User: How can a small helical binder grip a surface where greasy and aromatic side chains lie among polar and charged ones? The target is the TetR-like C-terminal domain-containing protein from Catenibacterium sp.

Target sequence: MNEFDEDMSIDFKSSLTQTLNSLKKYETFVEQACLIDGQNSLKEHMLYHCIAFDLKWHEHCIGEPLSKELKFATLYHTNASHSMVLQWILDGMKEPIDELVDNINHMRYLGLKDLLKDHSPYR

Starting binder: SEEEEIEEEAQEIEDEVAKGELDTNYKKYEKEVKGMVKILKKKGKEDSPLGIRVQNLLDLVKLMIEIQAAHQKYLQ

Predicted starting complex, target first:
């Protein structure tokens, strides 16, 4: 286990776990808000927040502005992760949070390894 | 009216929250929205469409305080 890689992977998994626990804490509101007709304001808000966070976090990880390619890859994985979390909400939040976090982290590890290289926070 | 003022202020907060900016001051909004809930409850309107909308906004703001906290410690 690499100390540097372990610390960064723990940070992402810890952040996502905390986020999903917060969603579950407010589950009645969250589930209802995601089912409200005509408006996806919670969904849109969460997506835009996650996009802003992931872009800034990847810049933080590499220490410089994101290339066009890495920016696209970041947005791609943000949208995919958001969609999986939305599905988890709509299914009644049944999948264990730690399993969902591990799956999302693994997909980002596989998809971003070549672009983030030694700076990748996913393991 | 006071209800019209609450609706206008709630709409402004909803619009700001919808932007999804990382530095949104959700604690300021929590304080403001709690005031709206209190006013509507005193008027017996907590179950009105506006009361439900304002309570939903309070729940959203409280959730975002926690999510923002989960993210900010990694961006320092």
């Amino acid at each position: 286990m690499n100390e540097f890689d372990e610390d960064m992977s723990i940070d992402f998994k810890s952040s996502l776990t905390q986020t999903l626990n917060s969603l579950k804490k407010y589950e009645t509101f969250v589930e209802q808000a995601c089912l409200i007709d005509g408006q996806n304001s919670l969904k849109e808000h969460m997506l835009y927040h996650c996009i802003a966070f992931d872009l800034k976090w990847h810049e933080h990880c590499i220490g410089e502005p994101l290339s066009k390619e890495l920016k696209f890859a970041t947005l791609y994985h943000t949208n995919a992760s958001h969609s999986m979390v939305l599905q988890w909400i709509l299914d009644g939040m049944k999948e264990p949070i730690d399993e969902l976090v591990d799956n999302i982290n693994h997909m980002r590890y596989l998809g971003l390894k070549d672009l983030l290289k030694d700076h990748s926070p996913y393991r | 009216s006071e209800e019209e003022e609450i609706e206008e202020e709630a709409q402004e907060i909803e619009d700001e929250v919808a932007k999804g900016e990382l530095d949104t001051n959700y604690k300021k909004y929590e304080k403001e929205v709690k005031g709206m809930v209190k006013i509507l409850k005193k008027k017996g309107k907590e179950d009105s469409p506006l009361g439900i909308r304002v309570q939903n906004l309070l729940d959203l703001v409280k959730l975002m305080i926690e999510i923002q906290a989960a993210h900010q410690k990694y961006l320092q």

Advisor: It has to cover the nonpolar patches while leaving polar groups with partners or water. This 76-residue minibinder meets the largely helical site mainly through its third helix. All structures and binding outcomes here come from computation, not measurement.

User: What does D59Q do? The binder's D59, in helix 3, rests against target F29.

Advisor: The modelled interaction gets stronger, so this becomes the best design so far. Q59 also lies against F29, and a neutral amide probably suits that aromatic face better than a carboxylate.

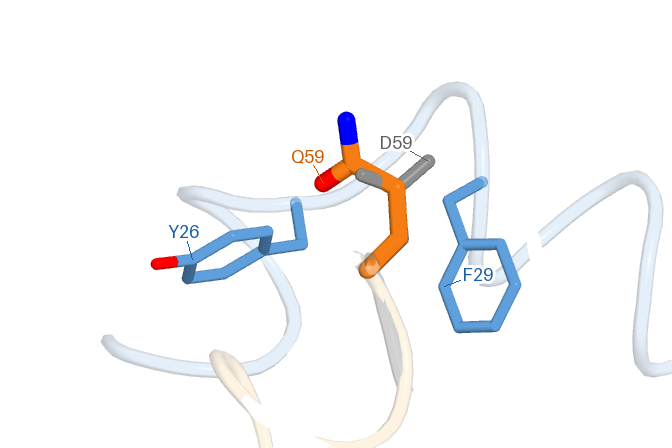
D59Q beside target Y26 and F29, with the old side chain gray, the new one orange and target residues blue. Here and below, any dashes link polar atoms that lie close in one sampled model; only those that persist from model to model count as bonds in the text.

User: And A18S, in helix 1, where the alanine touches target N40?

Advisor: Predicted binding holds level, and A18 stays. The serine adds a hydrogen bond to N40, which may merely replace one with water.

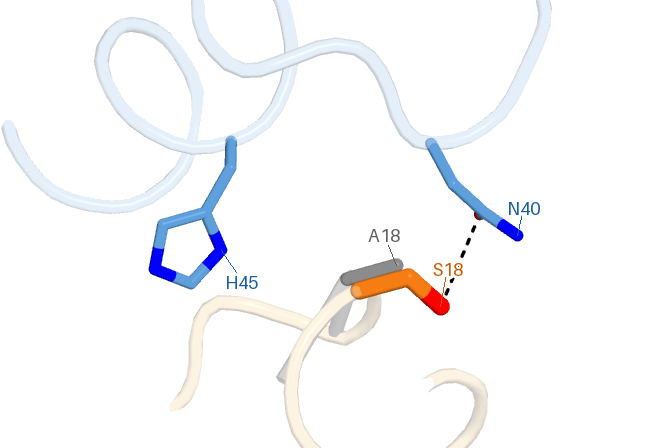
A18S with target N40 and H45.

User: On the same helix, Q11 only grazes target N40. What about Q11R?

Advisor: The modelled interaction is about the same, so the edit is dropped. Arginine finds no lasting partner, and binder V17 loses its backbone hydrogen bond to target H45 without evident cost.

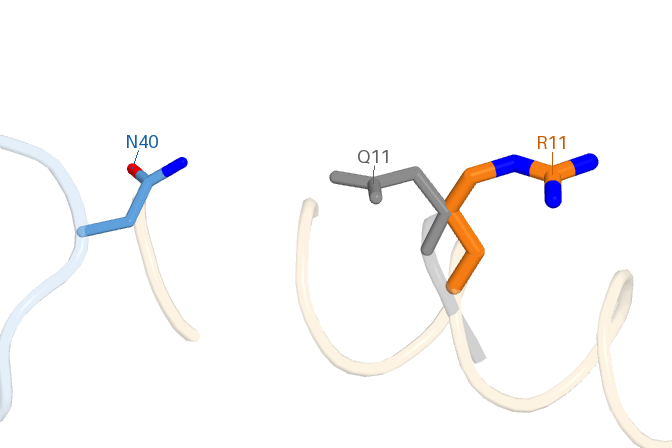
Q11R near target N40.

User: E66, in helix 3, hydrogen-bonds to target S22 and Y26 and forms a salt bridge with K25. How does E66Y fare?

Advisor: The modelled interaction gets far weaker, and the binder has no reliable placement. New contacts cannot be read, but losing the carboxylate that served those polar partners is a likely cause.

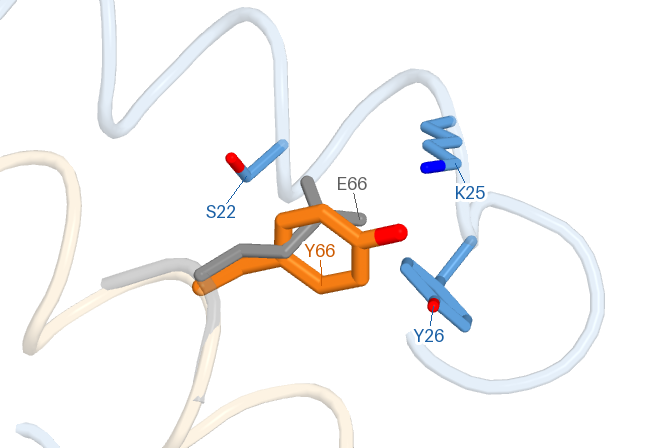
E66Y overlaid on the earlier pose, with target S22, K25 and Y26.

User: What about L63R? That leucine nestles among target S22, L23 and Y26.

Advisor: This variant has a much weaker modelled interaction, with no dependable docking. A long, charged side chain presumably fits poorly in the mostly nonpolar space leucine fills.

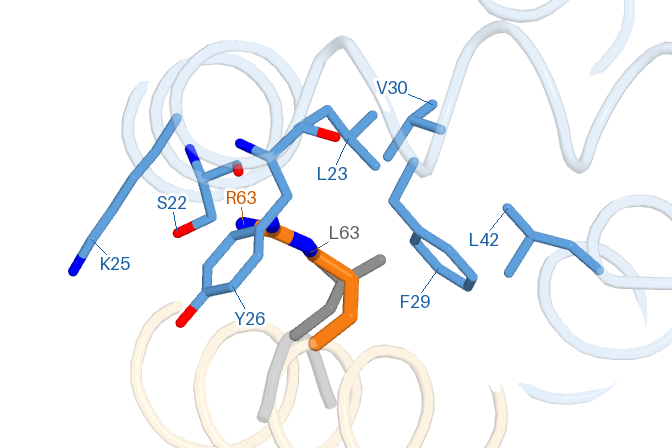
L63R superimposed on the earlier pose, near target S22, L23 and Y26.

User: Suppose E66K replaces the glutamate that pairs with target K25?

Advisor: The modelled interaction weakens sharply, leaving the binder's position uncertain. Lysine cannot accept glutamate's hydrogen bonds and would probably repel K25.

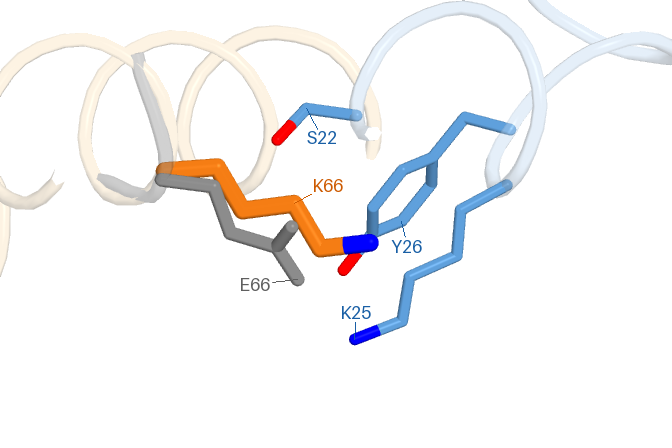
E66K placed on the earlier pose, beside target S22, K25 and Y26.

User: Near the end of helix 3, Y74 hydrogen-bonds to the target backbone at D11 and F12 and touches S15, F53 and W57. What does Y74L do?

Advisor: It makes the modelled interaction far stronger and gives the best design so far. Leucine gives up the hydrogen bonds but fits against D11, F12, S15, F53 and W57, while binder L75 gains target H60. A compact, branched side chain seems to settle among these aromatics better than a ring.

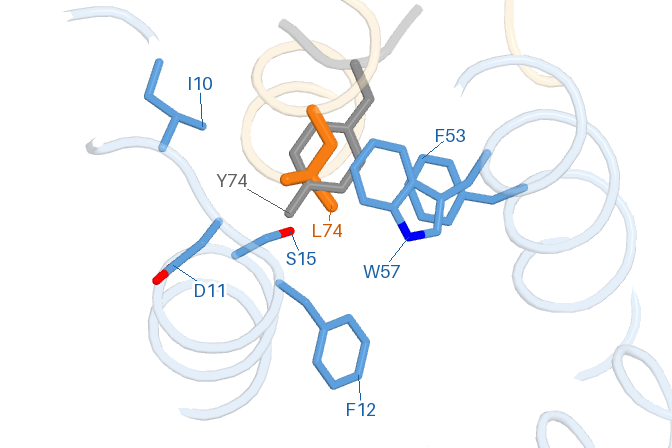
Y74L among target D11, F12, S15, F53 and W57.

User: How about A69L+A70L? A69 skims target Q18, while A70 touches it and makes a backbone hydrogen bond to S15.

Advisor: Together they leave the modelled interaction much weaker. L69 has no steady contact, and L70 meets Q18 and T19 but loses the S15 bond. Binder N56 gains target F29, but binder K73 loses its hydrogen bond to Q18 and L74 loses F12. Added bulk may displace the helix, though neither edit can be blamed alone.

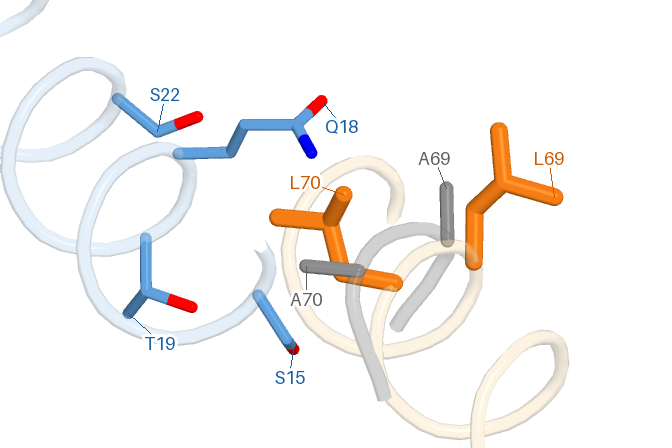
A69L+A70L with target S15, Q18, T19 and S22.

User: L63E+E66L swaps the leucine by target L23 with the glutamate by target K25. What happens?

Advisor: The modelled interaction becomes far weaker, and no trustworthy arrangement emerges. The swap plausibly buries a charge and strips K25 of its partner, but the two effects cannot be separated.

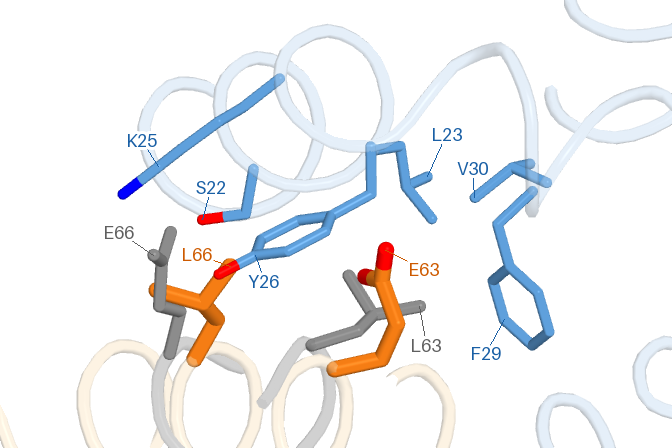
L63E+E66L overlaid on the earlier pose, with target S22, L23, K25 and Y26.

User: Binder A18 now just brushes target N40 and H45. What of A18G?

Advisor: There is little change in the modelled interaction, so alanine stays. Glycine lightly touches the same residues and Y48, suggesting the methyl group contributes little.

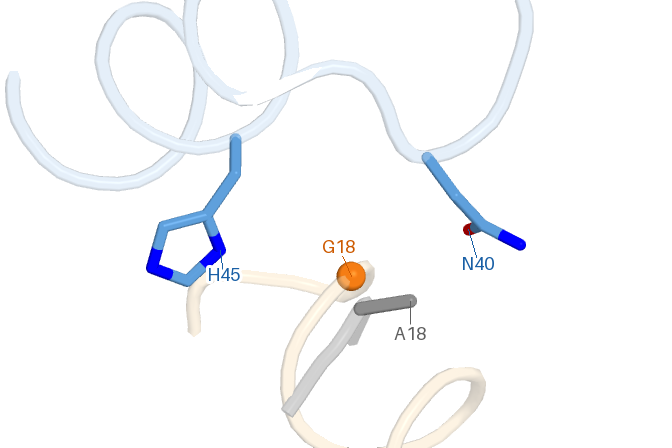
A18G near target N40 and H45.

User: And L75S? That leucine, at the tip of helix 3, lies against target F53, K56, W57 and H60.

Advisor: A far weaker modelled interaction results. Serine keeps only a faint touch on H60, and is probably too small and polar to cover the aromatic patch.

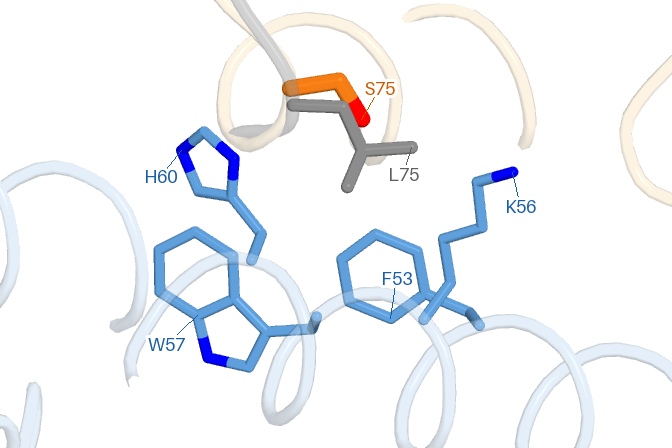
L75S with target F53, K56, W57 and H60.

User: What if L63F puts a ring where leucine meets target S22, L23 and Y26?

Advisor: The modelled interaction is much weaker, with no convincing bound position. Phenylalanine is nonpolar too, so size and shape seem to matter here as well as greasiness.

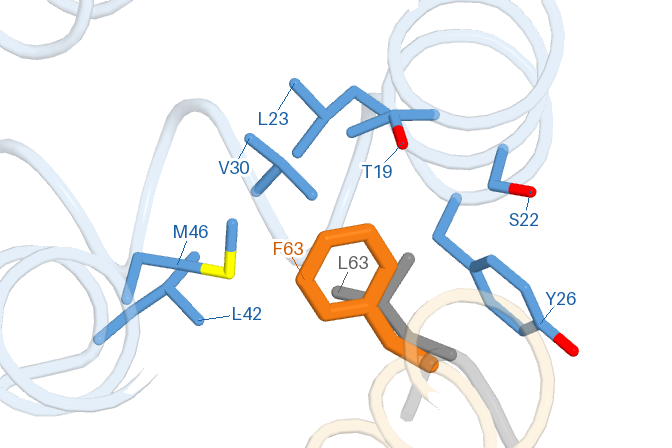
L63F superimposed on the earlier pose, among target S22, L23, Y26 and L42.

User: In helix 3, H71 hydrogen-bonds to target H49 and leans on F53. How does H71M do?

Advisor: The modelled interaction gets weaker. Methionine touches both residues but lacks the hydrogen bond, which nonpolar contact apparently does not make up for.

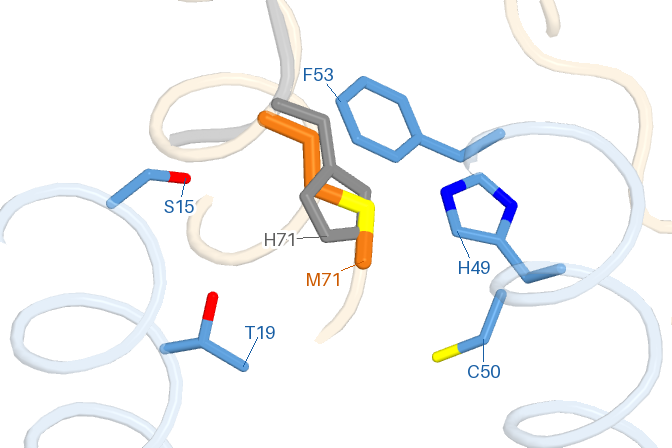
H71M beside target H49 and F53.

User: What about V33T+L74Y? V33, in helix 2, has no regular target contact, and L74 touches target D11, F12, S15, F53 and W57.

Advisor: This pair greatly weakens the modelled interaction. T33 stays out of contact, while Y74 bonds to the D11 backbone and reaches I10 but loses F12. Binder K73 loses its bond to target Q18, and L75 loses H60. Tyrosine is the likelier cause, given the earlier Y74L result.

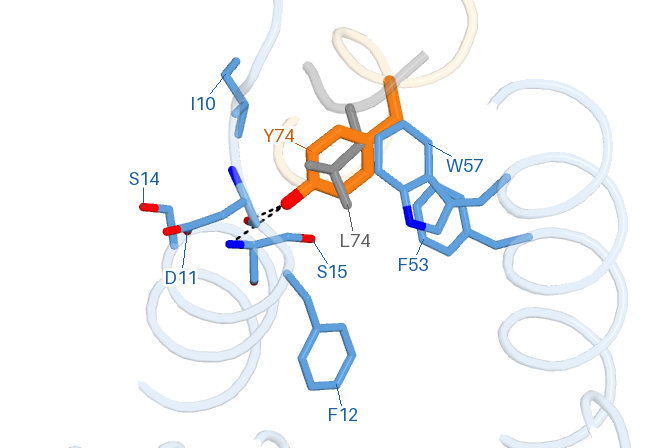
L74Y with target I10, D11, F12, S15, F53 and W57.

User: And A18G+L60S? A18 grazes target N40 and H45, and L60, in helix 3, rests on target F29.

Advisor: The modelled interaction strengthens, and both edits join the best design so far. G18 remains marginal, and S60 still touches F29. Binder D15 gains a hydrogen bond to target N40, N56 reaches F29 and L63 reaches L42, while I67 loses M46. Since A18G alone changed little, the smaller residue at 60 may let the binder reseat, although the edits could be cooperating.

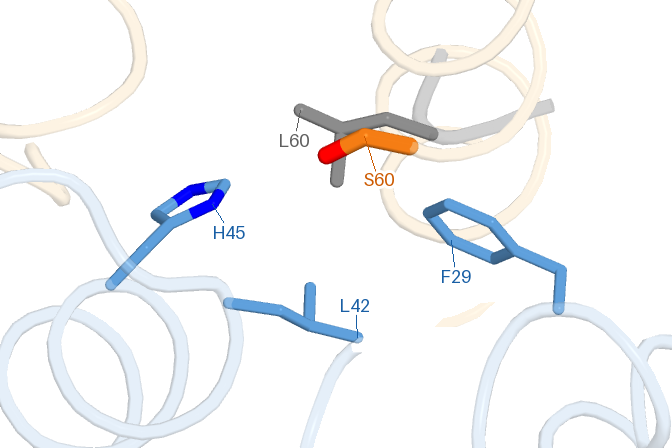
L60S with target F29, L42 and H45.

User: L74 now touches target I10, D11, F12, S15, F53 and W57. What does L74F do?

Advisor: The modelled interaction turns far weaker. Phenylalanine loses I10 and F12 while keeping the rest. As it lacks tyrosine's hydroxyl, the ring itself appears to be the poor fit.

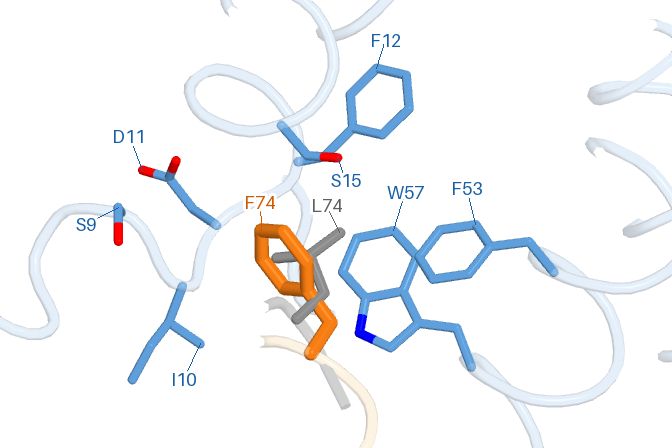
L74F among target I10, D11, F12, S15, F53 and W57.

User: How about N56K, where the helix 3 asparagine sits against target F29?

Advisor: Predicted strength is essentially unchanged, and N56 is retained. Lysine only skims F29, while binder Q68 picks up target H49. The asparagine's contact seems dispensable.

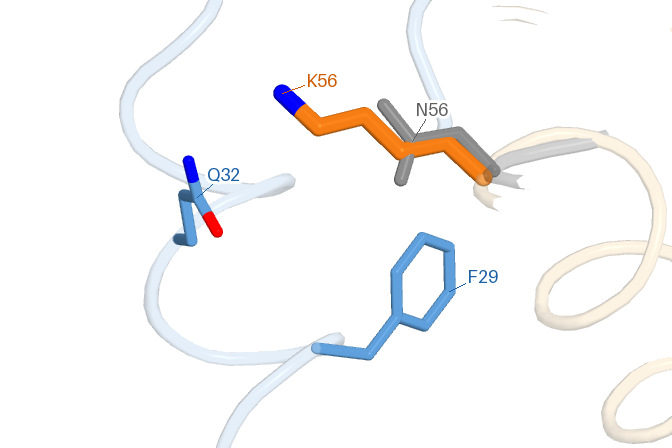
N56K near target F29 and Q32.

User: What comes of K62F+L63W? K62 lies along target Y26, and L63 touches target S22, L23, Y26 and L42.

Advisor: The modelled interaction is far weaker, and the docking is unreliable. Tryptophan may overfill the leucine's space, in line with L63F, but the share due to K62F is unknown.

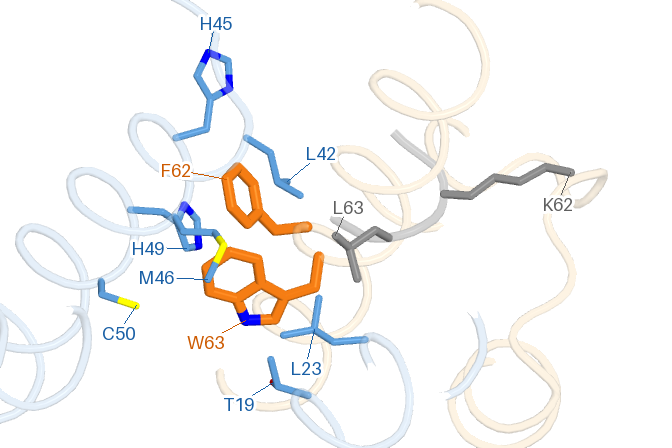
K62F+L63W, with target residues including T19, L23, L42 and M46.

User: And E66H, replacing the glutamate that bonds with target S22, K25 and Y26?

Advisor: It yields a much weaker modelled interaction, without a credible placement. Histidine can hydrogen-bond but, like tyrosine and lysine, offers K25 no negative charge, which may be their shared problem.

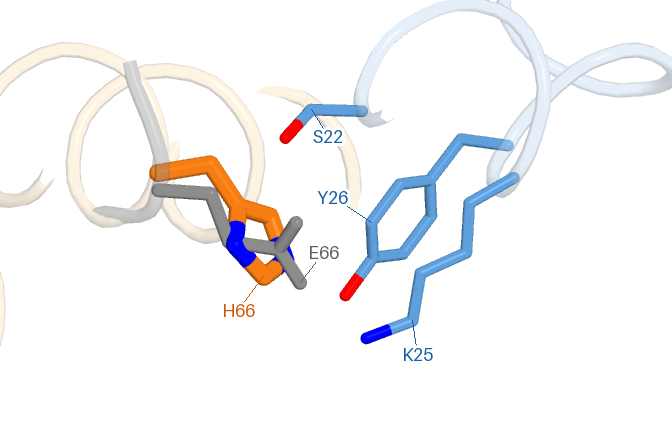
E66H overlaid on the earlier pose, beside target S22, K25 and Y26.

User: Which design is best overall?

Advisor: The one carrying A18G+D59Q+L60S+Y74L. Its modelled interaction is far stronger than the starting binder's, and its interface is predicted with confidence.

Final sequence: SEEEEIEEEAQEIEDEVGKGELDTNYKKYEKEVKGMVKILKKKGKEDSPLGIRVQNLLQSVKLMIEIQAAHQKLLQ

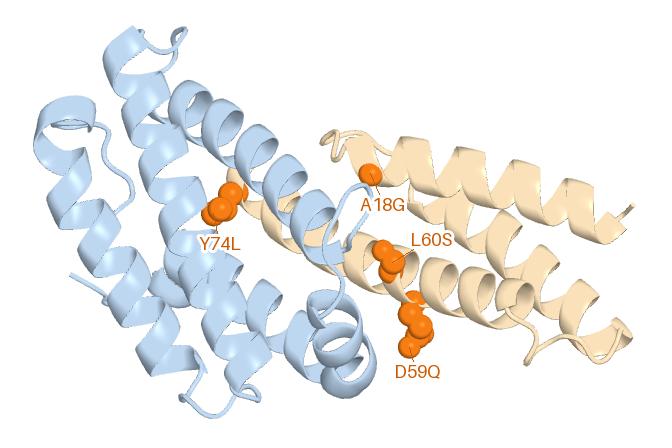
The final complex, with the target pale blue, the binder pale orange and side chains that differ from the start as orange spheres.

User: So what does this target want from a binder?

Advisor: The predictions favor an interface carried by helix 3, with leucines at three positions: 63 against target L23, Y26 and L42, 74 against F12, F53 and W57, and 75 against F53, K56, W57 and H60. Between them, they favor glutamate at 66 for target S22, K25 and Y26, and histidine at 71 to hydrogen-bond with target H49.

Beside target F29, glutamine is preferred to aspartate at binder position 59, and serine appears suitable at 60, though it was only tried alongside A18G. Binder positions 11, 18 and 56 tolerate the changes tried. Binder V17, L22, Y26 and M64 cover the target helix bearing H45 and H49, but were never varied.

The predictions argue against rings or charges at 63, rings at 74, a small polar residue at 75, enlarging 69 and 70 together, and giving up either the carboxylate at 66 or the hydrogen bond at 71.